Client: How does a binder grip a greasy patch ringed by acidic side chains? That is the problem at this mostly helical site on a DUF4145 domain-containing protein from Coxiella burnetii.

The target sequence: MKRKKDKVDVDKIQQTIEFYIDQAEKCASHGLYFSACVTYGAALEGMLLSFFLCNLTDDDEMPSLQEVRSVDLYSMIEECVSNNVFNQSKIIPGIQSNLIHDIREIRNLIHPSRRAYFCKKIDRNMYAKVKNTFDDIAEHLFYWMTGDCEIE

The starting 94-residue minibinder: SNIIAYFLIVVPIIKVMKQILKNGEPNLKDQMKEVKKLLVEFFKKGGDKESLKKVLDKLEKVSKILQDNPDGLSKDQKKEIKKIIKEIKKILKS

Backbone model:
Amino acid sequence: MKRKKDKVDVDKIQQTIEFYIDQAEKCASHGLYFSACVTYGAALEGMLLSFFLCNLTDDDEMPSLQEVRSVDLYSMIEECVSNNVFNQSKIIPGIQSNLIHDIREIRNLIHPSRRAYFCKKIDRNMYAKVKNTFDDIAEHLFYWMTGDCEIE
Amino acid sequence: SNIIAYFLIVVPIIKVMKQILKNGEPNLKDQMKEVKKLLVEFFKKGGDKESLKKVLDKLEKVSKILQDNPDGLSKDQKKEIKKIIKEIKKILKS
Repeated sequence: MKRKKDKVDVDKIQQTIEFYIDQAEKCASHGLYFSACVTYGAALEGMLLSFFLCNLTDDDEMPSLQEVRSVDLYSMIEECVSNNVFNQSKIIPGIQSNLIHDIREIRNLIHPSRRAYFCKKIDRNMYAKVKNTFDDIAEHLFYWMTGDCEIE
Repeated sequence: SNIIAYFLIVVPIIKVMKQILKNGEPNLKDQMKEVKKLLVEFFKKGGDKESLKKVLDKLEKVSKILQDNPDGLSKDQKKEIKKIIKEIKKILKS
């Protein structure tokens, strides 16, 4: 028997996305571009999770927190690619999956062994690329959720 | 950014719309389909307040239909629509 407090609450995920974006923007406003980019990577994980729970999780049964916590960002990106989430819109250009995985790799720089050997500078230009790709992902998710409404 | 605010609005609308399309009356289903069309238009126009007001107006009509028909849908769906209306009103004031 599942306990009520073990089920994922999509509203809490949504609030966490908003919190991460607010934090990333504050970091960027102070020139802390590494922290801003890593935090956008965490927000991307939340955004894809929220998308799956509302659109690809059918029926009334929500997964447990343990089930959700076993799903990683790599797998969620690949599932979106398999469902053509980022390449089927008639309104906006598709997103190459390697650009989305670039954000995942930047988020992984929270691990010191990866950060220490990362040779690219995470500066204002990298932040702009991460933010623009994040916004493009959100736009694709929005059109997927609302359908291809070119008519009407 | 504006895109993220729109994503955060759309997710709860889709949740309520799935419930209405599964179990709602035909008129309520038609109104929610119109909400979806207005959301797409709002996004295509760059997220302007006039288009968002149209989404709000339609959601308020849905809320009134739910209030006038107390036996039609669950109390949870009525609560969700009212919560969404409040969030859009906050965005329109900012």

Consultant: It has to cover the nonpolar surface while leaving nearby charges with water or a partner. Every structure and outcome I describe is computed, and none is verified by measurement. Each candidate is compared with the parent sequence, meaning the best design so far.

Client: Binder L8, in helix 1, rests against target E18, and its backbone hydrogen-bonds to target Q14. Which direction does binding move with L8->Y?

Consultant: Downward, in the prediction. No reliable bound arrangement emerges, so I can only infer that the ring is too bulky here.

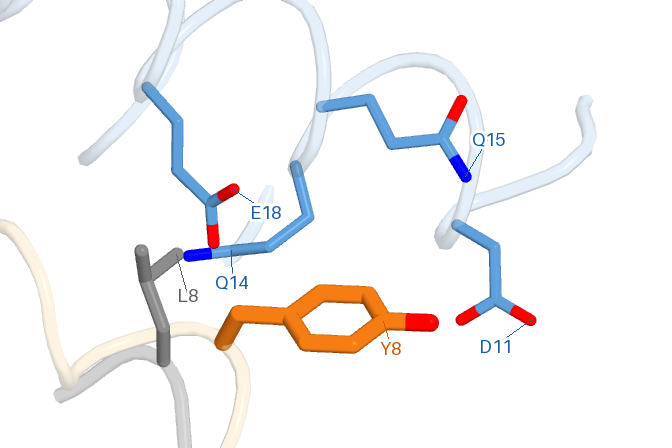
L8->Y near target Q14 and E18, with the old side chain gray, the new one orange and target residues blue. Here and below, any dashes link polar atoms that lie close in one sampled model; some don't hold up in repeat predictions, and the text doesn't count them.

Client: Does the L8->E variant, changing that same leucine beside target E18, outperform the parent sequence at binding?

Consultant: No, it is predicted to underperform. Its placement is uncertain, but a carboxylate would plausibly repel E18 and sacrifice leucine's nonpolar contact.

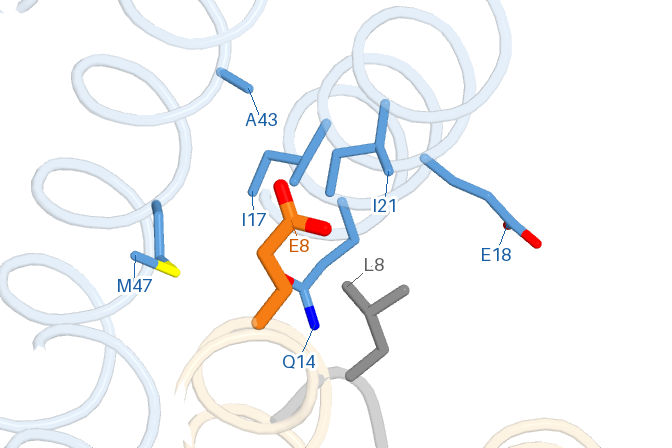
L8->E, overlaid on the earlier design's pose, near target Q14, I17 and E18.

Client: Binder I4 lies against target I21 and F134. True or false: I4->N changes binding very little.

Consultant: False; predicted binding deteriorates, with no dependable docking. A polar amide is probably poor cover for those hydrophobic residues.

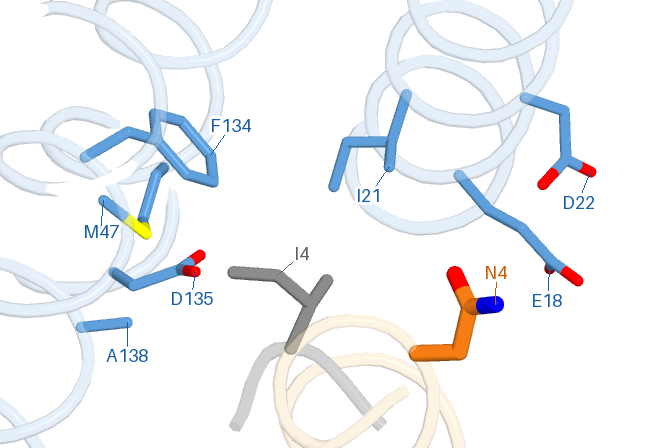
I4->N near target I21 and F134.

Client: Binder F43, in helix 2, contacts target E139, F142 and Y143. What's the binding verdict on F43->L?

Consultant: Unfavorable: weaker predicted binding, and no well-defined complex. Leucine may give up the ring's broad contact while offering nothing in exchange.

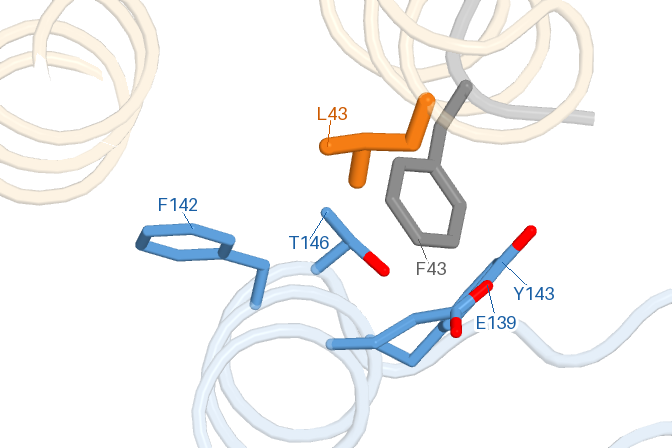
F43->L near target E139, F142 and Y143.

Client: If F43->R were made at that same spot, would binding suffer?

Consultant: No, modelled binding actually improves greatly. R43 forms a salt bridge with target E139 and still leans on F142. Arginine seems to suit this border, its long stem meeting the ring and its charged tip the acid. The parent sequence now carries F43->R.

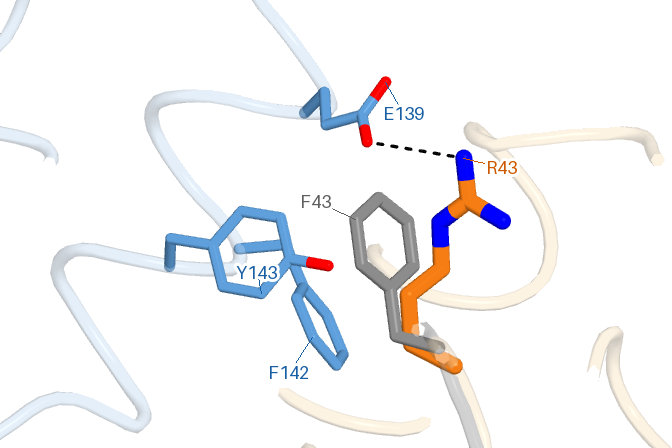
F43->R near target E139, F142 and Y143.

Client: Binder V10 sits against target F142, M145 and T146, while binder V40 only grazes F142, Y143 and T146. Which direction does binding move with V10->A plus V40->A?

Consultant: Sharply downward, as computed, with no trustworthy placement. Lost hydrophobic contact is a likely cause, though this candidate alone cannot say which swap is responsible.

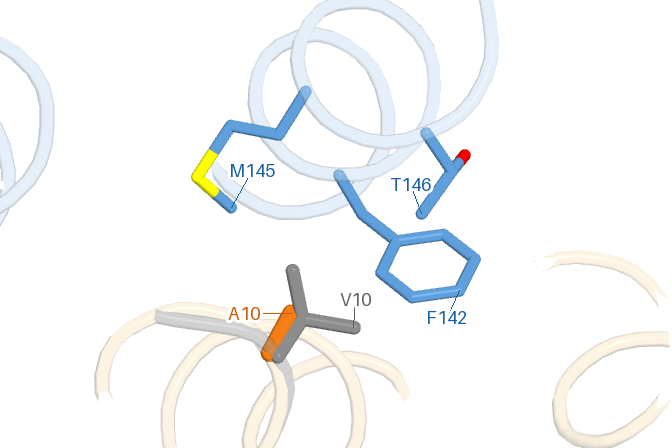
V10->A near target F142, M145 and T146.

Client: Binder L8 now touches target Q14, I17 and E18, keeping its backbone bond to Q14. Does L8->F outperform the parent sequence?

Consultant: No, it is predicted to underperform badly. F8 touches those residues and also target I21, but the hydrogen bond disappears. A ring may push the backbone out of position, which would fit the tyrosine result too.

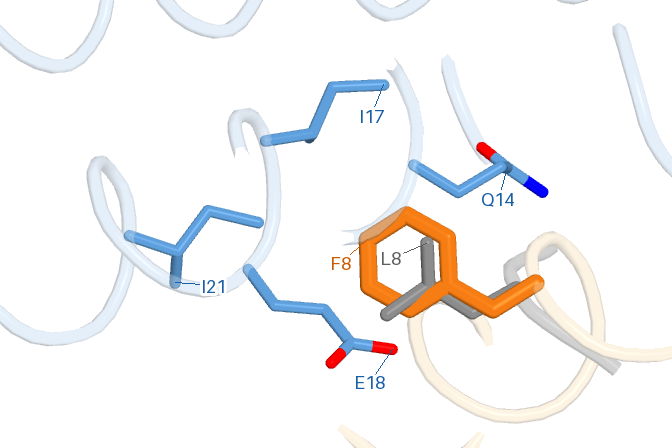
L8->F near target Q14, I17, E18 and I21.

Client: Binder I14, in helix 1, meets target M145. True or false: I14->V changes binding very little.

Consultant: True, in the prediction. V14 keeps M145 and also touches target C54, so the smaller branched side chain apparently suffices here. The parent sequence keeps I14.

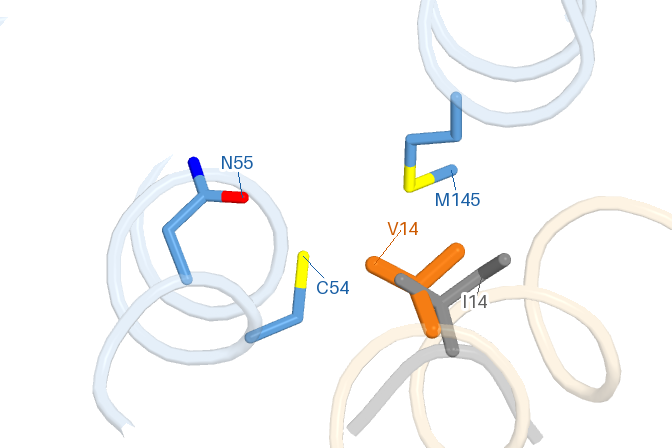
I14->V near target C54 and M145.

Client: Binder I3 contacts target D135, A138 and E139, and binder I4 contacts target I17, I21 and F134. What's the verdict on I3->R with I4->Y?

Consultant: Unfavorable: weaker expected binding. R3 forms salt bridges with target D136 and E139 but leaves A138, Y4 keeps I21 and F134 but loses I17, and binder F7 gains target F51. The new charge pairs may not repay the altered packing, but I can't separate the swaps.

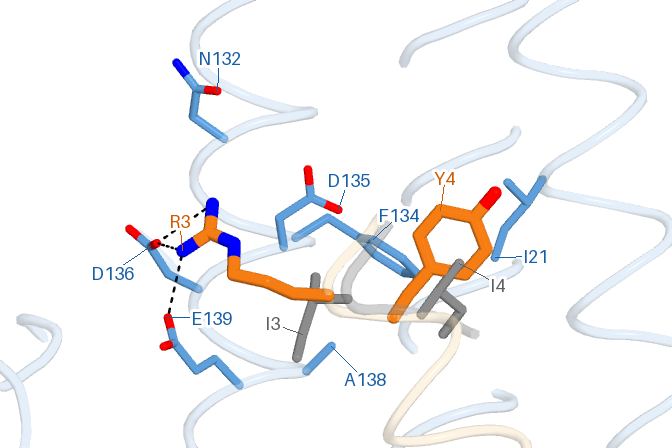
I3->R and I4->Y near target I21, F134, D136 and E139.

Client: If binder V10, against target F142, M145 and T146, were enlarged by V10->F, would binding suffer?

Consultant: Yes, predicted binding suffers severely. F10 retains only F142, although binder F7 gains target F51. The ring probably cannot fit where valine nestles against M145 and T146.

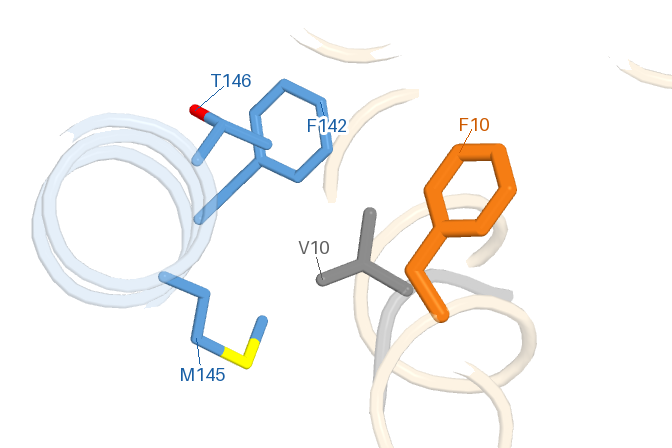
V10->F near target F142, M145 and T146.

Client: Binder F7 sits among target M47, S50, L141 and M145, and binder K15 touches the target's V10 and C54. Which direction does binding move with F7->W plus K15->Y?

Consultant: Steeply downward, as modelled. W7 hydrogen-bonds to target Q14 and trades S50 for F51, while Y15 touches target C54 and M62. Meanwhile binder L8 loses its Q14 bond and I17 contact, and binder Y6 loses target F142. The added bulk may shift helix 1, though neither swap can be blamed alone.

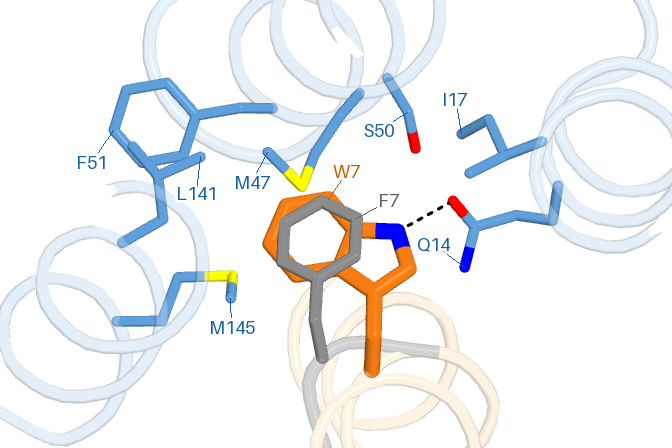
F7->W near target Q14, M47, F51, L141 and M145.

Client: Binder V40 just brushes target F142, Y143 and T146. Does V40->A alone outperform the parent sequence?

Consultant: Yes, by a wide predicted margin. A40 lies against target C149 and E150, binder K36 and L39 reach C149, and binder K15 hydrogen-bonds to the backbone of target L56, though R43 leaves target F142. A smaller side chain plausibly lets helix 2 settle differently. V40->A joins the parent sequence, and V10->A becomes the likely culprit in the earlier pair.

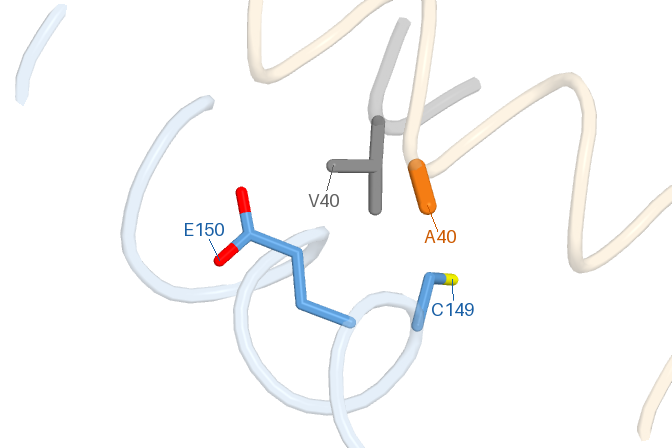
V40->A near target C149 and E150, with the old binder overlaid on the new pose.

Client: Binder I14 still meets target M145. True or false: in this parent sequence, I14->V changes binding very little.

Consultant: False; computed binding deteriorates greatly. V14 still touches M145, but binder K15 loses its bond to target L56. The contacts hardly explain so large a drop. Perhaps the resettled binder depends on isoleucine's extra carbon in a way the earlier one does not.

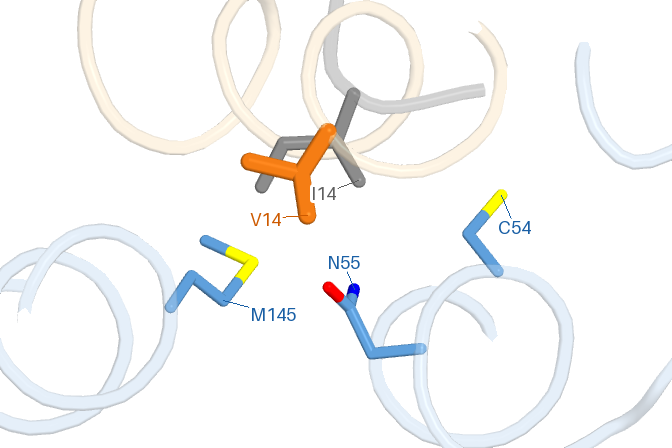
I14->V near target C54, N55 and M145.

Client: Binder P26 in helix 2 and D76 in helix 4 have no lasting contact with the target. What's the verdict on P26->E with D76->K?

Consultant: Favorable: stronger predicted binding. E26 stays off the interface, K76 skims target D59, and binder F7 picks up target S50. Lysine may suit the acidic neighborhood better than aspartate, and replacing proline may alter the helix, but neither effect is isolated. Both swaps are carried forward.

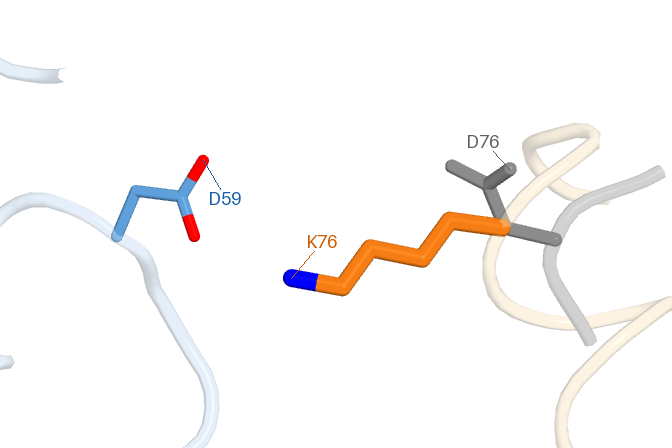
D76->K near target D59.

Client: Binder I4 now touches target F134, and binder F7 touches target M47, S50, L141 and M145. If I4->F and F7->Y were made, would binding suffer?

Consultant: Yes, heavily, in the prediction, and no credible complex emerges. Position 4 may be crowded, or the tyrosine hydroxyl may be costly to bury; either or both could be responsible.

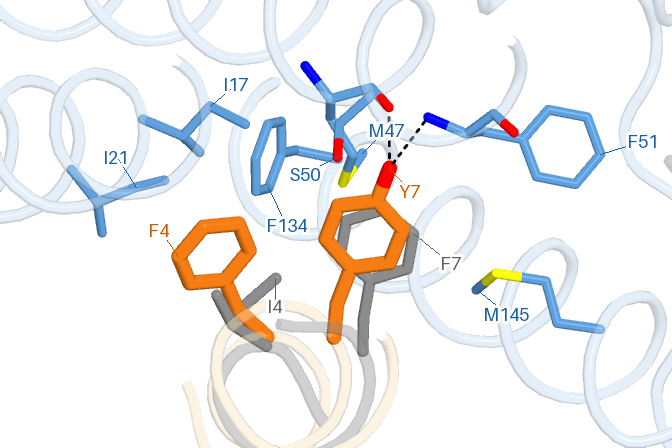
I4->F and F7->Y near target I21, M47, S50, F134 and M145.

Client: Which design comes out best overall?

Consultant: The one carrying P26->E, V40->A, F43->R and D76->K. It is predicted to bind far better than the start, with a confidently modelled interface.

Its sequence: SNIIAYFLIVVPIIKVMKQILKNGEENLKDQMKEVKKLLAEFRKKGGDKESLKKVLDKLEKVSKILQDNPDGLSKKQKKEIKKIIKEIKKILKS

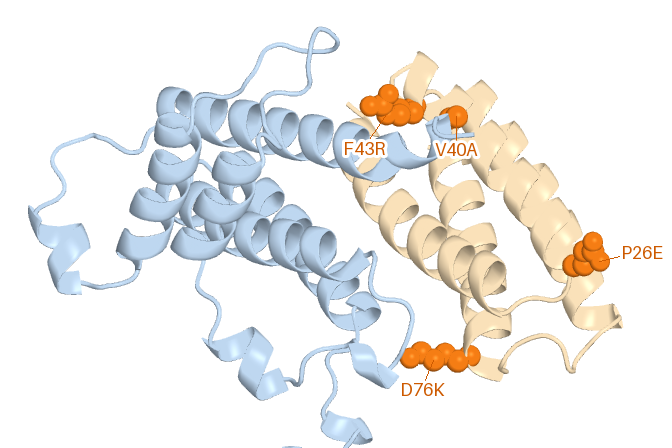
The whole final complex, with the target pale blue, the binder pale orange and side chains that differ from the start as orange spheres.

Client: So what does this target want from a binder?

Consultant: The predictions favor a closely fitted hydrophobic face on helix 1. Binder I4 covers target F134, F7 sits among target M47, L141 and M145, and V10, V11 and I14 gather around M145. Binder position 8 favors leucine, with its backbone bonded to target Q14, over a ring or an acid.

On helix 2, they favor a small residue at 40 and arginine at 43. In the final model, R43 pairs with target E150 instead of E139 and hydrogen-bonds to target T146 and the Y143 backbone. Other positive charges meet the acidic rim, binder K22 with target D58 and binder K83 with target D11.

They disfavor asparagine at binder position 4, leucine at 43, enlarging or probably shrinking V10, and trimming I14 once A40 is present. Every candidate that puts a new aromatic side chain on helix 1 is predicted to bind more weakly, even where it gains contacts. The favored pattern is a snug nonpolar center with complementary charge at the edge.